The target was a Cu-Zn superoxide dismutase from Saccharomycetaceae: MVSAVAYLNGTYNVSGIVHLTQYTEDSPTNITWYLEGNTPNALRGFHIHEFGNTSNHCMAAGGHYNPFKMNHGAPNATVRHVGDLGNVQTDSYGIAEGFILDDEIKLFGANSVLGRTLVIHSGTDDLGLGNNPESLINGNSGPRAACGIINIL

The starting design was a 72-residue minibinder: DRKKDIFNRLLAFAIRFLEANGIDLSGYDFSSVKSVKELAELLKTIAEDSDPEQKAVIAIFLELLERRLARD

Predicted complex (target, then binder):
């Protein structure tokens, strides 16, 4: 089993922890989050970006991690970036707490996400279903509210 | 109240996170922890009793708590 963690922070009042575990290379990756400081009752874009660099308000992380050159999509879509984790849901306290089991995210092998950057956005990911070219690139998710490098435990 | 509820959710997440990473919490009393400061102090105590891998796991969670304390 490989375990990893990212501590997310940024210039917005958003912060928290994301925990990633994968039992074997063929197992789904569990991504579990606890994030606070968000707008209550909202959906916020949540993605792994290519580079392990949080500088320049998370912009140095680059685009979504996309080793297979696909369009942006929902995590359950056949066509998606590897880094496409959709949205996290905030509750009435502005807390997002949840998990996803994902088949595309790996902690093993050449396409491992270890050392890359997790980003939570200040807007809602349209999951590739918007009516503009940006929908297929970044889901129109808006500015990067917080980010953190994925470090092996 | 609202702050108590938020702390209890953070506390519950901390316990789940540490246990999922192989840290044995059975020797420590979390039921009396009522604040982020008290949780951070307890985690520092646990880290002192822990091996280097466990210390690293605890330190990551401590960074979250310390940043929250500095913000308040």
């Amino acid at each position: 089993m490989v375990s990893a963690v990212a501590y997310l922070n940024g210039t917005y009042n958003v912060s928290g922890i994301v925990h990633l575990t994968q039992y074997t290379e063929d197992s789904p990756t569990n991504i579990t989050w606890y994030l606070e400081g968000n707008t209550p009752n909202a959906l916020r874009g949540f993605h792994i970006h290519e580079f392990g660099n949080t500088s320049n308000h998370c912009m140095a992380a680059g685009g979504h991690y996309n080793p297979f050159k696909m369009n942006h999509g929902a995590p359950n879509a056949t066509v998606r970036h590897v880094g496409d984790l959709g949205n996290v849901q905030t509750d009435s306290y502005g807390i997002a707490e949840g998990f996803i089991l994902d088949d595309e995210i790996k902690l093993f092998g050449a396409n491992s996400v270890l050392g890359r950057t997790l980003v939570i956005h200040s807007g809602t990911d349209d999951l590739g279903l918007g009516n503009n070219p940006e929908s297929l690139i970044n889901g129109n998710s808006g500015p990067r509210a917080a980010c953190g490098i994925i470090n092996i435990l | 109240d609202r702050k108590k509820d938020i702390f209890n959710r953070l506390l519950a997440f901390a316990i789940r996170f540490l246990e999922a990473n192989g840290i044995d919490l059975s020797g420590y009393d979390f039921s009396s922890v009522k604040s982020v400061k008290e949780l951070a102090e307890l985690l520092k105590t646990i880290a002192e009793d822990s091996d280097p891998e466990q210390k690293a796991v605890i330190a990551i969670f401590l960074e979250l708590l310390e940043r929250r304390l500095a913000r308040d």

The site lay mostly on the target's β-strands. Binder helix 1 ran from target Y93 and I95, beside the acidic D91 and E97, across Y34 and I17 to V5, H19 and S3. Helix 3 also touched target V5 and I17, and reached L153, Y7, N13 and E36. Each replacement was made on the incumbent, the best design up to that point. All structures and outcomes were computed, and none was confirmed by experiment.

The first design carried R67P, in helix 3. All told, it was predicted to bind about as well as the incumbent. The arginine had rested against target Y7, whereas the proline only grazed that ring. Proline usually strains a helix, so its tolerance here may reflect a position near the end of the chain and a contact of little value. R67 stayed.

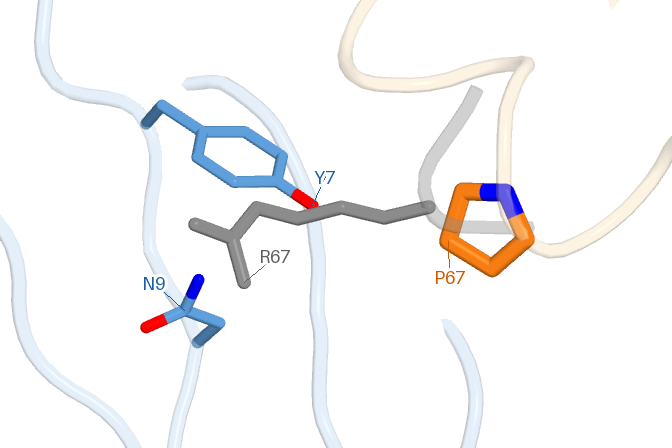
R67P is shown beside target Y7 and N9, with the old side chain in gray, the new one in orange and target residues in blue. In every panel, a dashed line is a polar contact in that particular model; only those that persist from model to model count as bonds in the text.

The bottom line on R16Y, in helix 1, was improved predicted binding. The arginine had formed a salt bridge with target E97. The tyrosine instead hydrogen-bonded to target H19 and lay against T32, while the binder's neighboring F17 gained contact with target L153. A rigid ring with a hydroxyl can both cover a strand surface and engage a polar group, which apparently outweighed the charge pair. This design became the incumbent.

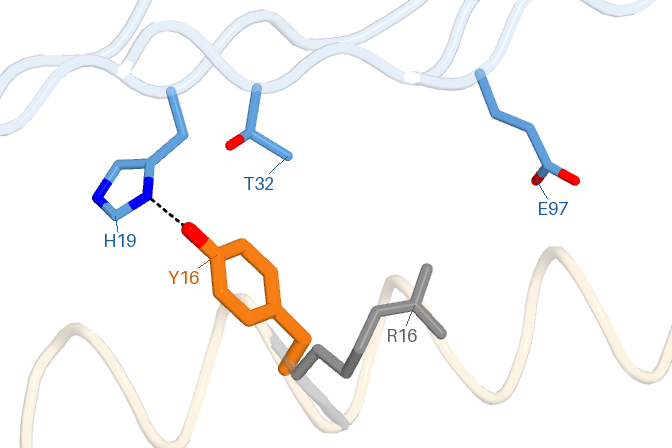
R16Y is shown with target H19, T32 and E97.

With R2K on the binder, predicted affinity roughly matched the incumbent's. At the start of helix 1, the lysine leaned on target Y93 as the arginine had. Both side chains are long and positively charged, and either seemed adequate against that ring. R2 was retained.

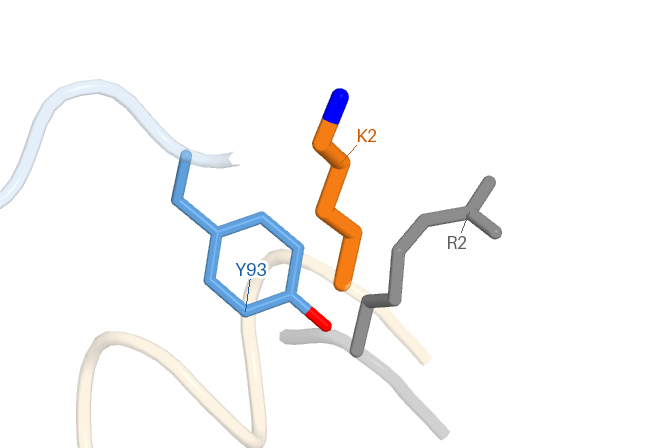
R2K is shown next to target Y93.

The L64Y design led to a large loss of predicted affinity. The leucine, in helix 3, had nestled against target Y7 and I17. With tyrosine, the binder could not be placed reliably on the target, leaving no new contacts to interpret. A longer, polar-tipped ring may simply not have fitted this hydrophobic spot. The incumbent kept L64.

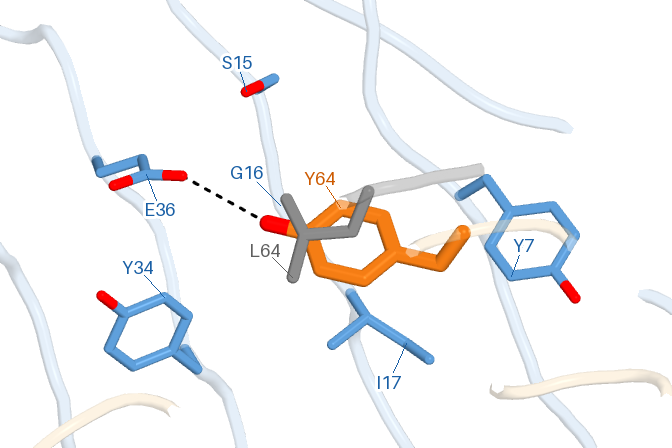
L64Y is shown among target Y7, S15, I17, Y34 and E36.

Introducing Y16V brought a decline in modelled binding. Valine kept no lasting hold on the target, giving up the tyrosine's hydrogen bond to H19 and its contact with T32, and binder F17 parted from target L153. The short, branched side chain probably could not reach the strands from helix 1. Y16 remained.

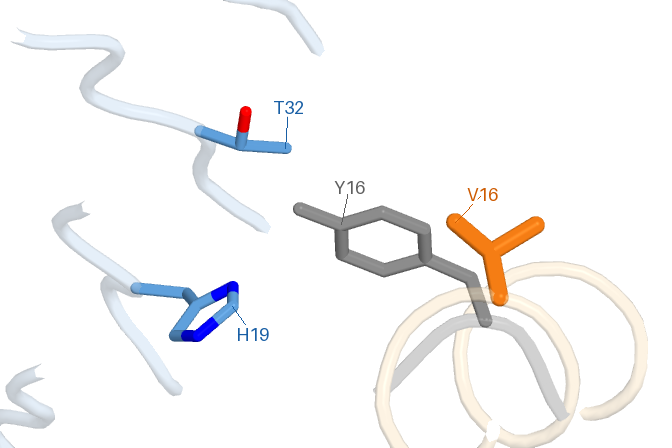
Y16V is shown with target H19 and T32.

Per the model, Y16K probably impaired recognition of the target. Lysine is much longer than valine, yet it too found no stable partner, neither target H19 and T32 nor the E97 that the original arginine had reached. Length and positive charge thus seemed poor substitutes for the ring and its hydroxyl, and tyrosine stayed.

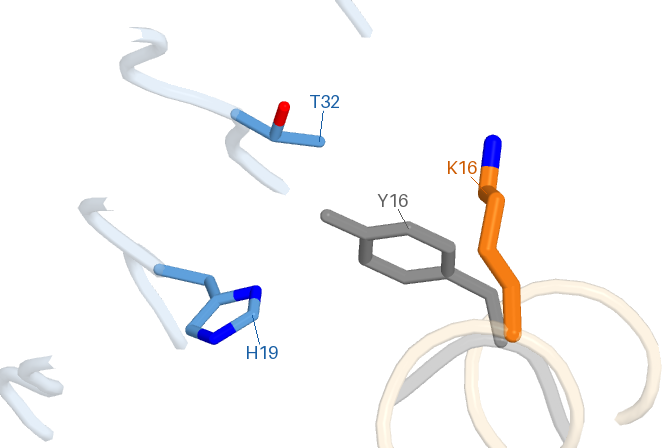
Y16K is shown facing target H19 and T32.

All told, the N21Q design was predicted to bind more weakly than the incumbent. The asparagine, in helix 1, had hydrogen-bonded to target S3 and H19. Glutamine kept the bond to H19 and touched target L153, but let go of S3. It carries the same amide one carbon farther out, which suggested that the placement of this group mattered. The replacement was dropped.

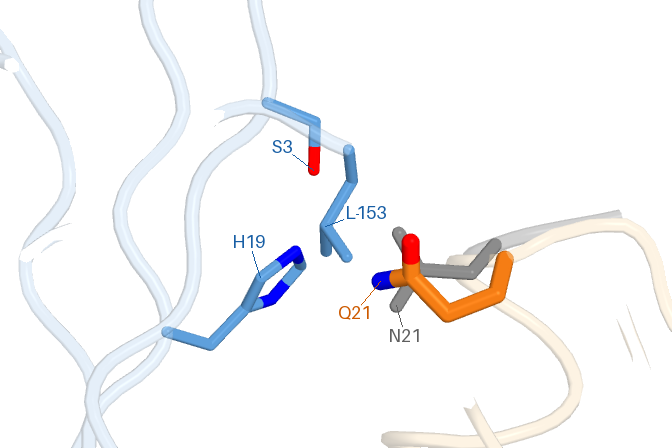
N21Q is shown near target S3, H19 and L153.

For R9L, in helix 1, the bottom line was poorer predicted binding. The arginine had formed salt bridges with target D91 and E97, whereas leucine offered only nonpolar contact with I95. Elsewhere, binder F13 reached target W33 and binder Y16 hydrogen-bonded to target T32, while binder F17 lost target L153. The gains apparently did not make up for leaving the acidic patch without its positive partner. R9 was kept.

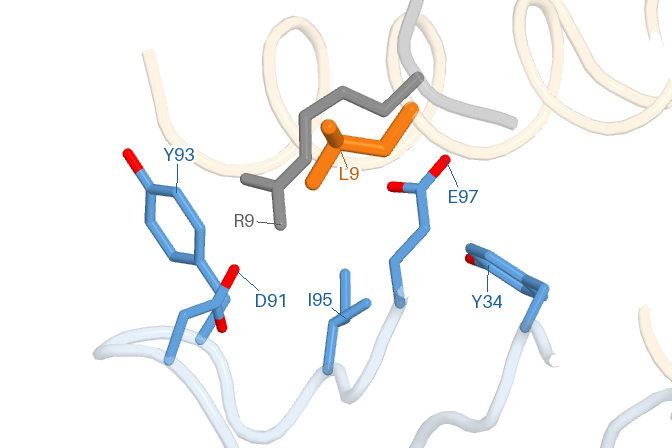
R9L is shown with target Y34, D91, Y93, I95 and E97.

With F17Q on the binder, computed affinity fell far below the incumbent's. From helix 1, the phenylalanine had covered target V5, H19 and L153. The glutamine design yielded no dependable bound arrangement. A flexible polar amide was presumably a poor match for this largely nonpolar patch, and F17 stayed.

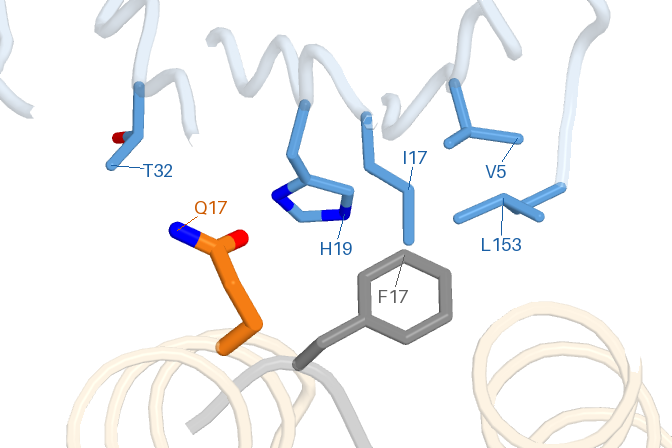
F17Q is shown amid target V5, I17, H19, T32 and L153.

F17S gave a steep loss of predicted affinity. Again the model could not settle on how the binder sat, so any explanation rested on what had been removed. Serine is small and polar, and it probably left bare the surface of target V5, H19 and L153 that the ring had buried. The incumbent stood.

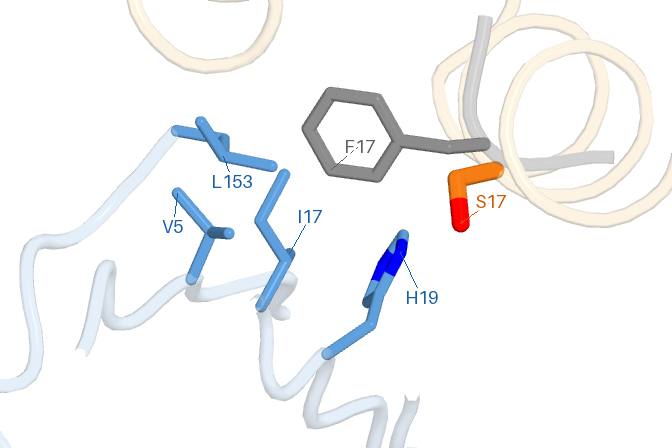
F17S is shown beside target V5, I17, H19 and L153.

Introducing L10F, in helix 1, produced a large improvement in predicted binding. The phenylalanine pressed on target Y34, just as the leucine had, and the new contacts appeared farther along the helix. Binder F13 spread onto target T32 and W33, and binder Y16 now lay against target H19. An aromatic ring may have matched Y34 better and seated the helix more snugly, so that one replacement benefited its neighbors. This design, carrying L10F+R16Y, became the incumbent.

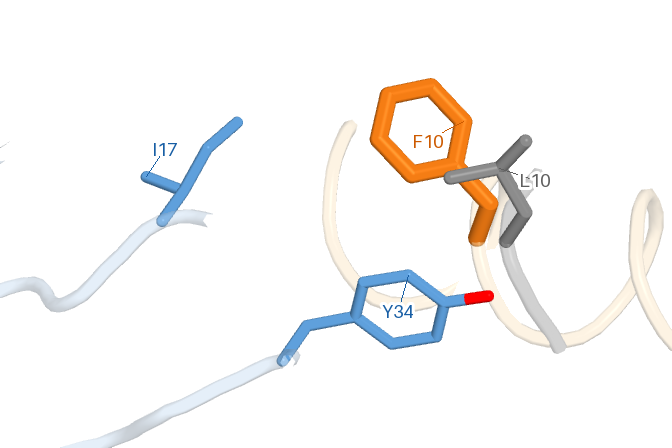
L10F is shown with target I17 and Y34.

Per the model, F10K probably impaired recognition severely. The lysine still lay along target Y34 and even formed a salt bridge with E36. In helix 3, binder I60 picked up target V5 and I17, and binder E63 picked up target Y7. However, binder F13 lost target T32, and binder Y16 lost its packing against target H19 and its hydrogen bond to T32. The close fit of helix 1 seemed to be worth more than the added contacts. F10 was retained.

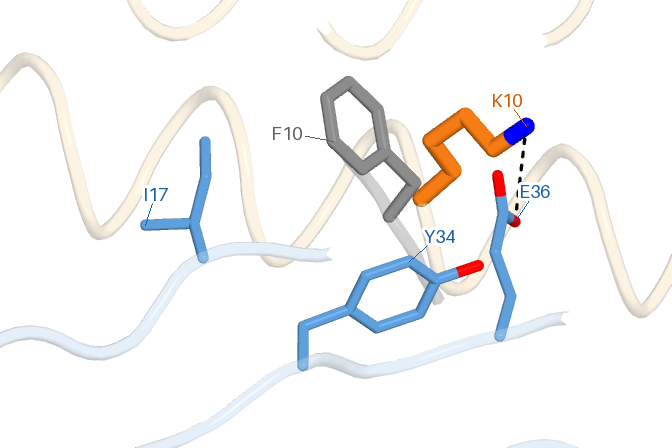
F10K is shown near target I17, Y34 and E36.

All told, the F17V design was expected to bind far more weakly. Valine still touched target H19 but no longer reached V5 or L153. Next door, binder Y16 lost its hydrogen bonds to target H19 and T32, along with its packing against H19. Being hydrophobic was evidently not enough at position 17, where the ring's bulk may also have helped to position the tyrosine. The replacement was discarded.

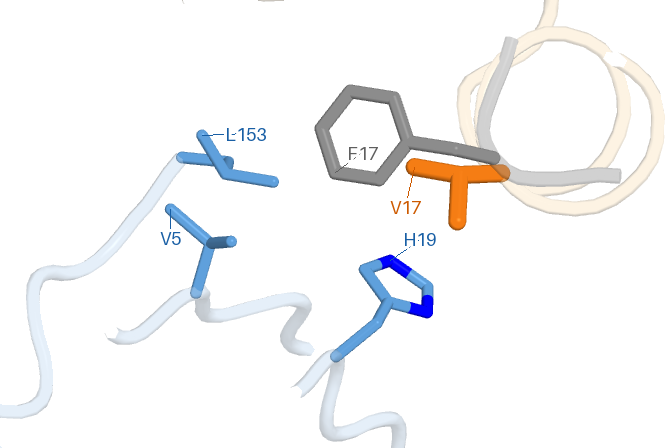
F17V is shown with target V5, H19 and L153.

The bottom line on D51T was that predicted binding was essentially unaffected. This position lay in a binder loop, and neither aspartate nor threonine made lasting contact with the target, which likely explained why removing the charge mattered so little. D51 stayed.

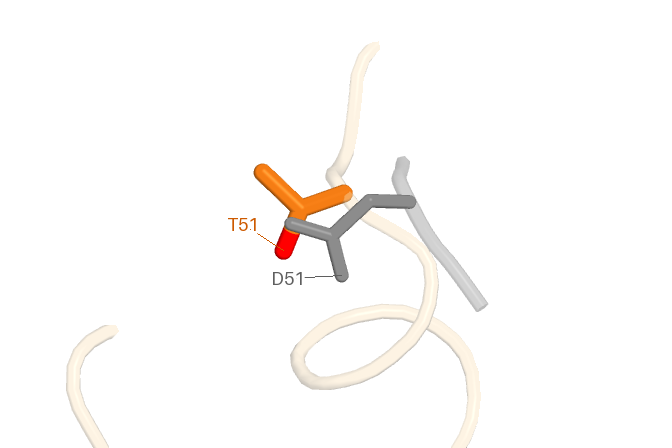
D51T is shown with no target residue close enough to be drawn.

With R71H on the binder, modelled affinity was about level with the incumbent's. In the incumbent, this arginine at the end of helix 3 touched target S15 and hydrogen-bonded to it. Histidine gave up the bond but rested against target N13 and S15. The exchange may have been even, or contacts so near the chain's end may have counted for little. R71 was kept.

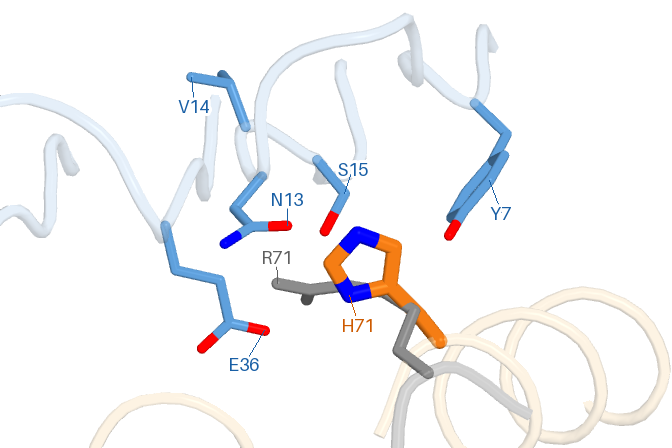
R71H is shown among target Y7, N13, V14, S15 and E36.

The F17Y design resulted in a large loss of predicted affinity. Tyrosine adds only a hydroxyl to the ring that had covered target V5, H19 and L153, yet no trustworthy complex emerged. The hydroxyl may have clashed or been buried without a partner. Together with glutamine, serine and valine, this pointed to a need for a side chain both large and nonpolar at its tip. F17 remained.

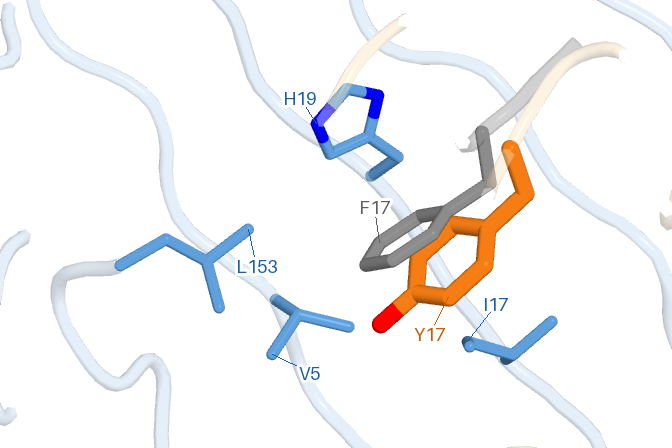
F17Y is shown next to target V5, I17, H19 and L153.

The best design overall carried L10F+R16Y, had a confidently modelled interface and was predicted to bind far better than the start: DRKKDIFNRFLAFAIYFLEANGIDLSGYDFSSVKSVKELAELLKTIAEDSDPEQKAVIAIFLELLERRLARD

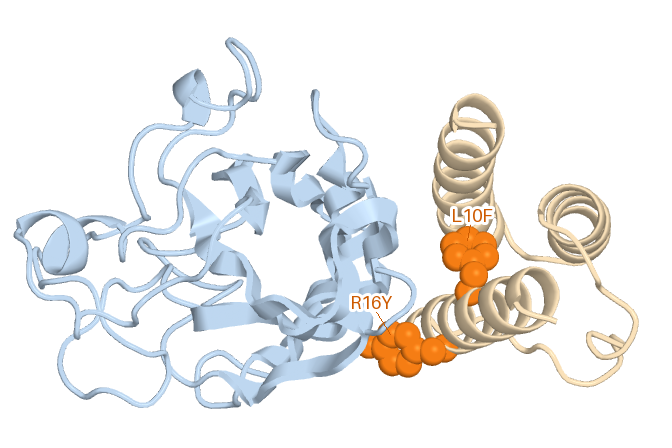
The whole final complex is shown with the target in pale blue, the binder in pale orange and the side chains of L10F+R16Y as orange spheres.

Against this target, the predictions favored an aromatic face on helix 1 laid across the strands. That meant binder F10 on target Y34, a tyrosine at 16 that both covered and hydrogen-bonded to target H19 and T32, and a phenylalanine at 17 over target V5, H19 and L153. Binder F13 sat in the middle of this face, though it was never varied. Around it, the predictions preferred arginine at 9 for target D91 and E97, the short amide of asparagine at 21 for target S3 and H19, and leucine at 64 for target Y7 and I17. Binder positions 2, 51, 67 and 71 each tolerated the one replacement tried. The choices to avoid, as modelled, were valine or lysine at 16, leucine at 9, glutamine at 21 and, above all, lysine at 10, tyrosine at 64, or a smaller or more polar side chain at 17.